# Reading a minibinder's interface with a Myxococcota methyltransferase

The target is a methyltransferase from Myxococcota, possibly one domain of a larger protein. The site spans its N-terminal segment and helices, along with neighbouring loops.

Target sequence: MAFSLTALLDDASAYILLQRAVGAHLARHACIEALAPRPGDHILDIGCGPAYYLDRLPRCDYHGFDTDERYIAHARRQFGDRAKFFDEPYTEARRAELPRFEGVLLMGLLHHLDDRESDELLDLVGRSLAPGGRVVSLDTVLFDDQSRLSRFLAKNDRGLFVRSPEAFRSLARHRFGRVEDRLLGDTLRMPAAHFMMVLSEPLQPQADE

The starting design is a 76-residue minibinder with two helices: MSKKEEIKKIRKMIKKITAAQKEFRKARKKIREKKKTAGGEKREKLKKEEKSVENQLEFLKDIKNSFYVQIMELEQ

Folding the sequences together gives this model.
């Protein structure tokens, strides 16, 4: 017995909304697998939204940041003391007060930030990592050989800074010595395309001061 | 399409998913009842069926959650 997603569709606009939802789900799953969190890890999630995927993580010391107070209020109601939630931007002042993190999530964040904002965030995040820690980012992506449907979905993303794979890599390489990436989607079964990066070995980590 | 119309379409899809979850939960209950008296190969088959239903329920929950995020973004 399997549920067919096509049963949800009344018209073409419903199809677009469904494909965004399915793409987001599948891409978030891939990010959690790449993060590979272990029980007791310190996990930082910047732009966490309502943090619905927290149920998929092992018991971690999770810190979620989002500037939208409605998301944070919802996350607090759902998860209580399972995690720590902050309705504010992640800043240097907060980095100084918090532990170093084995894992950092930037899901759906960089494609909302211009190049300068992204670079500043990646620097701050690199300085937030514990030794051997990693960052996983996930963003809507545009590329030359992209199917027309996948390109339409990317252009209708709410983020102002949807980039090519190489543009995303360039941002990451400025701040991290190890950059791995994977293109997700742009297939018949998953037309929405996302670019996942796994970042580690921050360049010129700041000395204590 | 207006944000209001978009939200209405999303809520309609959520309603259909919720109805489907209800049916999967009923199926899971029946499988668990059959497992109480089954042994051997029949029990292992029922365990696989139960896991398949549980996977479907989790998938539908995740899709609903993605839709709830879309609604919250639109209500911004």

All structures and binding changes here come from computer prediction, with no laboratory measurement. Each trial modifies the parent, meaning the best design so far, and substitutions always refer to the binder.

## The second helix and its surroundings

What does D62L/M72D do? Binder D62 hydrogen-bonds to target H25 and forms a salt bridge with R56, while binder M72 touches target Y71 and hydrogen-bonds through its backbone to R70. Predicted affinity decreases sharply. The model cannot place this variant reliably, so its contacts offer no explanation.

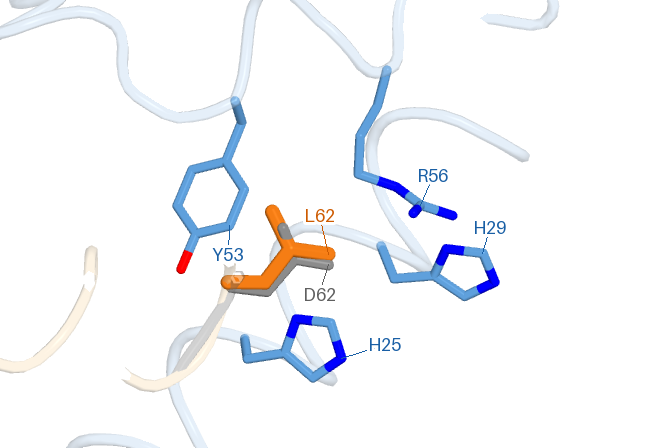
D62L near target H25, H29, Y53 and R56, with the old side chain gray, the new one orange and target residues blue. Here and below, any dashes link polar atoms that lie close in one sampled model; the text follows the consensus of the predictions, so the two can differ.

How about I17T/D62H/E75L? Besides D62, this replaces I17, which rests on target L8, and E75, whose backbone bonds to target R70. The set is predicted to be strongly deleterious. Histidine still reaches target H25 and R56, but threonine only grazes L8, and binder M13 loses L8 too. Thinner hydrophobic cover there may contribute.

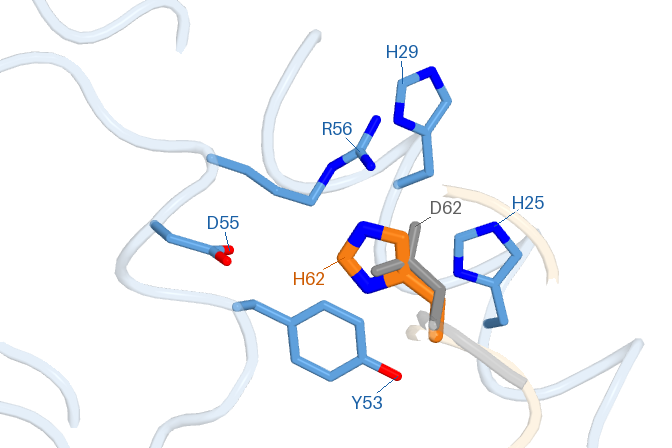
D62H with target H25, H29, Y53, D55 and R56.

What follows from E6Q/Y68R/Q76S? Binder E6 touches target L17 and pairs with R158, Y68 lies against target Y52, and Q76 brushes target D68 and R70. Predicted affinity increases, and this becomes the parent. Glutamine keeps L17 without the salt bridge, arginine keeps Y52, and binder K9 gains L17. These modest shifts do not clearly explain the gain.

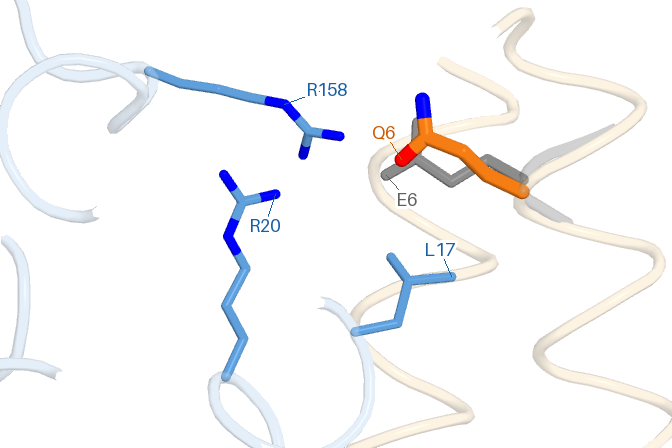
E6Q with target L17, R20 and R158.

Where does N65A/S66H/E73F lead? Binder N65 touches target Y52, S66 hydrogen-bonds to the backbone of target A21, and E73 now skims target Y71 and R158. The result is a large decrease in predicted affinity. Alanine retains Y52 and phenylalanine reaches target R70 and Y71, but histidine loses the backbone bond. The first helix also loses contacts with target L8 and L17, perhaps because the binder shifts.

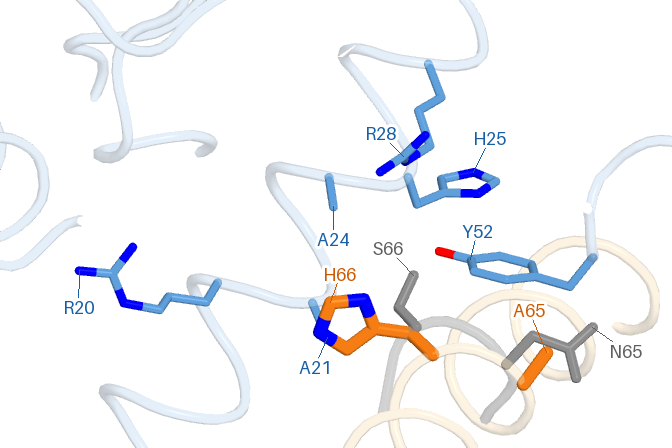
S66H and N65A with target R20, A21, A24, H25, R28 and Y52.

And I63V/R68Q? Binder I63 sits against target V22 and H25, and R68 against target Y52. The pair is predicted to be deleterious. Glutamine still touches Y52, whereas the shorter valine hardly reaches the target. Looser packing is a plausible cause, though the lost positive charge could also matter.

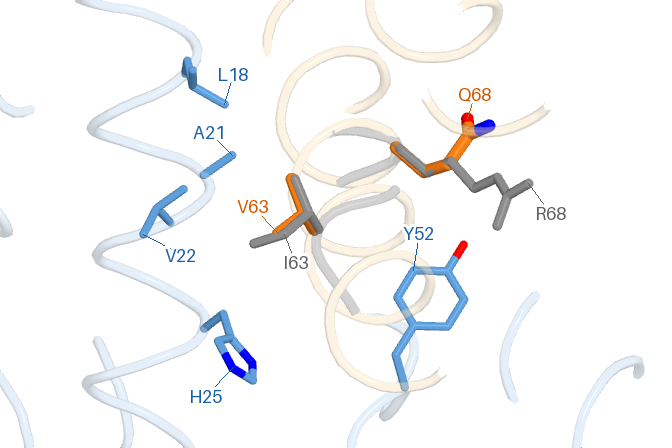
I63V and R68Q with target L18, A21, V22, H25 and Y52.

What comes of D62T/F67W? Binder D62 still meets target H25 and R56, and F67 nestles against target L18 and A21. Predicted affinity decreases steeply, and no dependable binding arrangement emerges. Tryptophan may be too large for this spot, but its effect cannot be separated from threonine's.

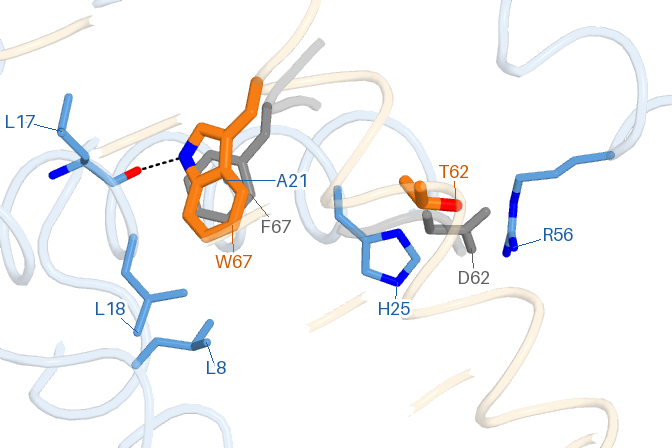
F67W and D62T with target L8, L17, L18, A21, H25 and R56.

## The N-terminal segment and the edges of the site

How does Q56N/S76Q fare? Binder Q56 touches target A2 and hydrogen-bonds to the F3 backbone, while S76 brushes target R70. The pair is predicted to be neutral, and the parent stays. Asparagine loses its bond, while glutamine gains one to target D68. The changes may cancel, or both may matter little.

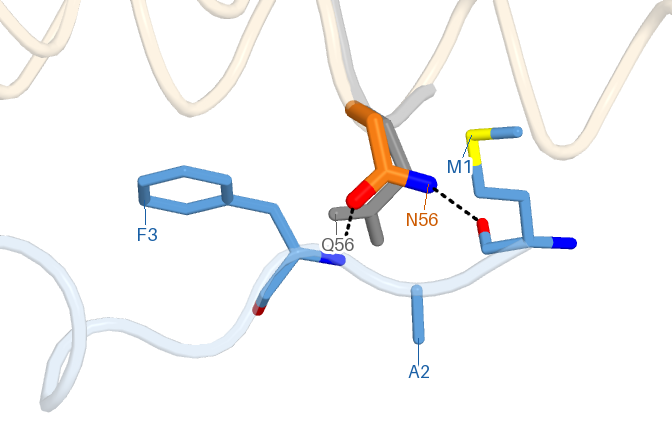
Q56N with target M1, A2 and F3.

What about A20E/Q56T/E73P? Along with Q56 and the lightly engaged E73, this replaces A20, which faces target F3. Predicted affinity decreases greatly. Glutamate still touches F3, threonine has no lasting contact, and proline meets target R158. A charge against a nonpolar ring and a proline in a helix are both possible costs.

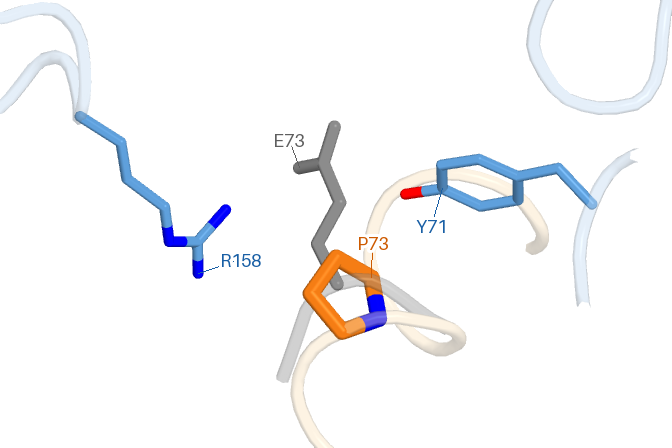
E73P with target Y71 and R158.

What happens with I10D/K12G? Binder I10 covers target L17, and K12 forms a salt bridge with target D10. The model predicts a strongly deleterious effect. Aspartate scarcely touches L17 and glycine holds no contact. Lost packing, a lost charge pair and glycine's weak preference for helices could all contribute.

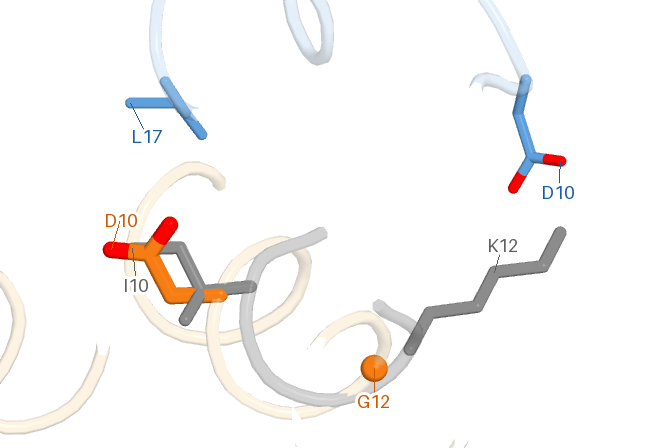
I10D and K12G with target D10 and L17.

What does F24Y/E58M bring? Binder F24 lies on target M1 and F3, and E58 pairs with target R56. Predicted affinity is essentially unchanged, so neither substitution is kept. Tyrosine preserves the ring contacts and bonds to the F3 backbone, while binder Q56 loses its own bond there. Methionine still touches R56, suggesting that this salt bridge is replaceable.

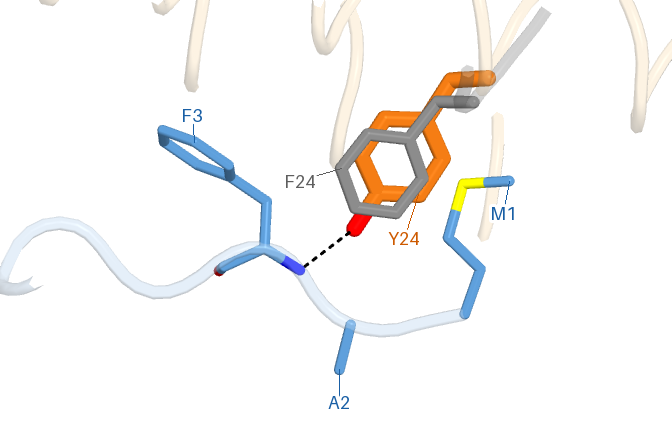
F24Y with target M1, A2 and F3.

How does M72E/S76Q compare? Binder M72 meets target R70 and Y71, while S76 only skims R70. Predicted affinity decreases. Glutamate keeps Y71 but loses the backbone bond to R70, and glutamine again bonds to target D68. Since S76Q appeared in a neutral pair, M72E is the likelier cause.

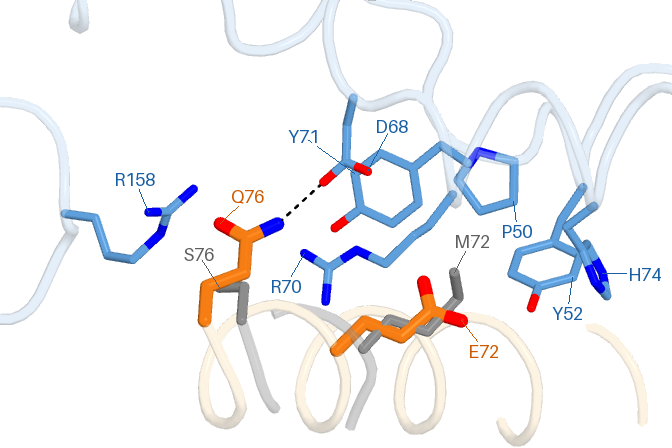
M72E and S76Q with target P50, Y52, D68, R70, Y71, H74 and R158.

## Around the target's L17 and A21

What is the effect of I10R/K61M? Binder I10 rests on target L17, and K61 pairs with target D55. The combination is predicted to be highly deleterious. Arginine keeps L17 but brings positive charge near target R20, while methionine gives up the D55 salt bridge. Both electrostatic changes plausibly hurt.

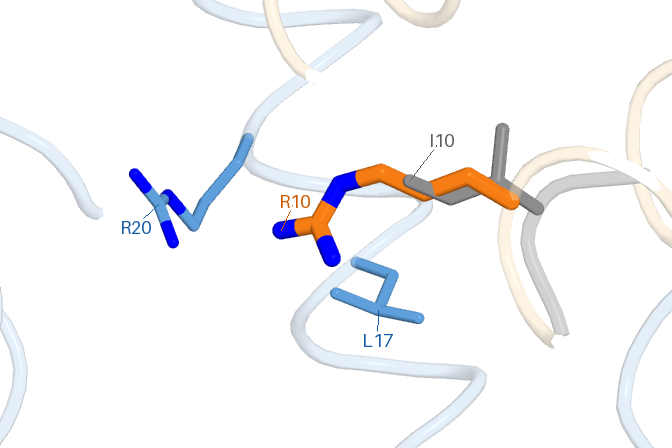
I10R with target L17 and R20.

What does D62G/Q70M do? Binder D62 holds target H25 and R56, and Q70 hydrogen-bonds to the backbone of target L17. Predicted affinity increases, making this the new parent. Glycine makes almost no contact, while methionine spreads across target L17, R20 and A21. That added packing may drive the gain, although neither substitution is tested alone. The D62 salt bridge appears dispensable here, so the earlier losses involving this position may reflect bulk or the accompanying substitutions.

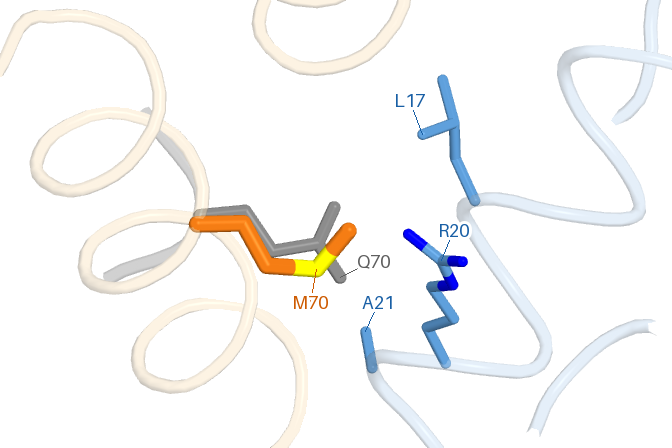
Q70M with target L17, R20 and A21.

And F67E/E73K/S76D? Binder F67 covers target L18 and A21, while E73 and S76 make only glancing contacts, both near target R158. A large decrease in affinity is predicted, with no trustworthy model of the complex. Placing a carboxylate on a nonpolar patch is a likely problem, though this trial does not isolate it.

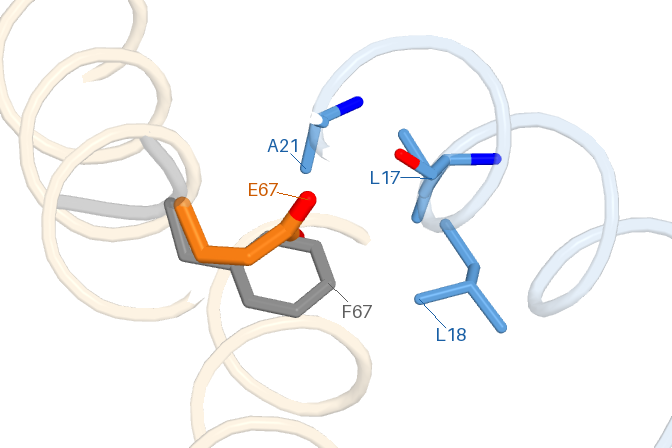
F67E, with the variant laid onto the earlier design's pose, beside target L17, L18 and A21.

Where does M13Y/K16A lead? Binder M13 spans target L8, A14 and L17, and K16 touches target L8 while pairing with D10. The pair is predicted to be very deleterious. Tyrosine keeps the same partners, but alanine loses the salt bridge and most of the packing, even as binder K9 picks up D10. Losing lysine's reach or adding a rigid ring could be responsible.

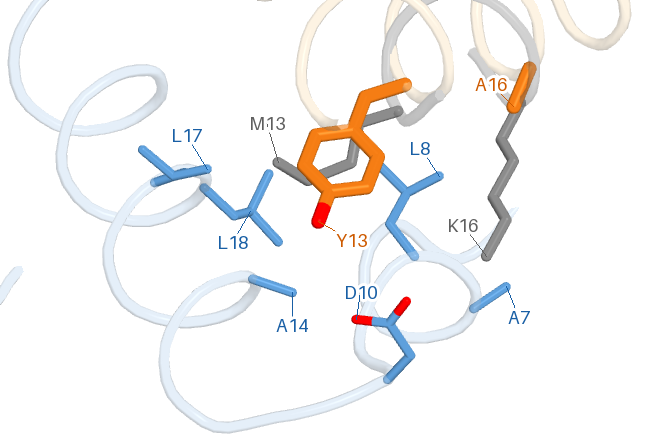
M13Y and K16A with target A7, L8, D10, A14, L17 and L18.

What comes of S66N/V69E? Binder S66 bonds to the target's A21 backbone, and V69 touches target P50 and Y52. The outcome is predicted to be neutral, leaving the parent in place. Both new side chains engage target R28, asparagine by a hydrogen bond and glutamate by a salt bridge. These may offset the lost A21 bond and Y52 contact.

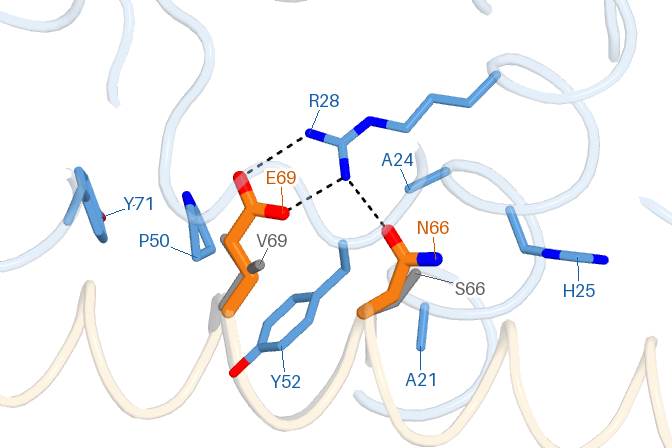
S66N and V69E with target A21, A24, H25, R28, P50, Y52 and Y71.

## The whole interface

The best design carries E6Q/D62G/Y68R/Q70M/Q76S and has higher predicted affinity than the start: MSKKEQIKKIRKMIKKITAAQKEFRKARKKIREKKKTAGGEKREKLKKEEKSVENQLEFLKGIKNSFRVMIMELES

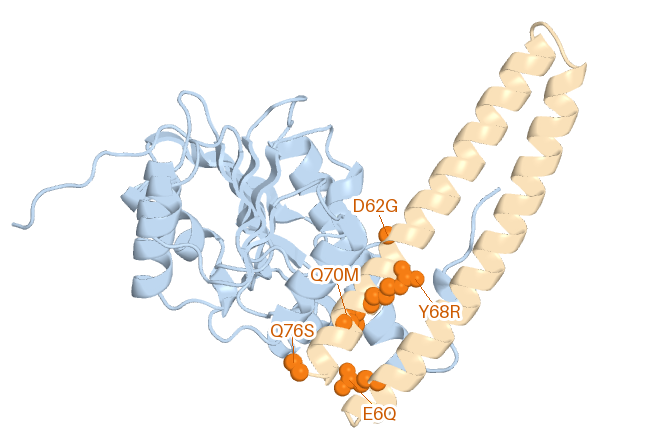
The final complex, with the target pale blue, the binder pale orange and side chains that differ from the start as orange spheres.

The predictions favor nonpolar cover over the target's N-terminal region, though each preference is inferred from combined substitutions or modelled contacts. Binder I10, M13 and I17 cover the target's L8, A14 and L17 patch, while a small A20 and an aromatic residue at 24 meet target F3. On the second helix, binder F59, I63, F67 and M70 supply hydrophobic side chains for target L5, L17, L18, A21 and V22, and M72 lies against target Y71.

Around this core, the predictions favor binder lysines at 12 and 16 facing target D10, and at 61 facing target D55. Glycine suits binder position 62 when paired with M70, and position 66 accepts serine, or asparagine alongside V69E. The predictions argue against charges at binder positions 10, 20 and 67, acids at 72, shorter side chains at 17 and 63, larger rings at 67, and proline within the helix.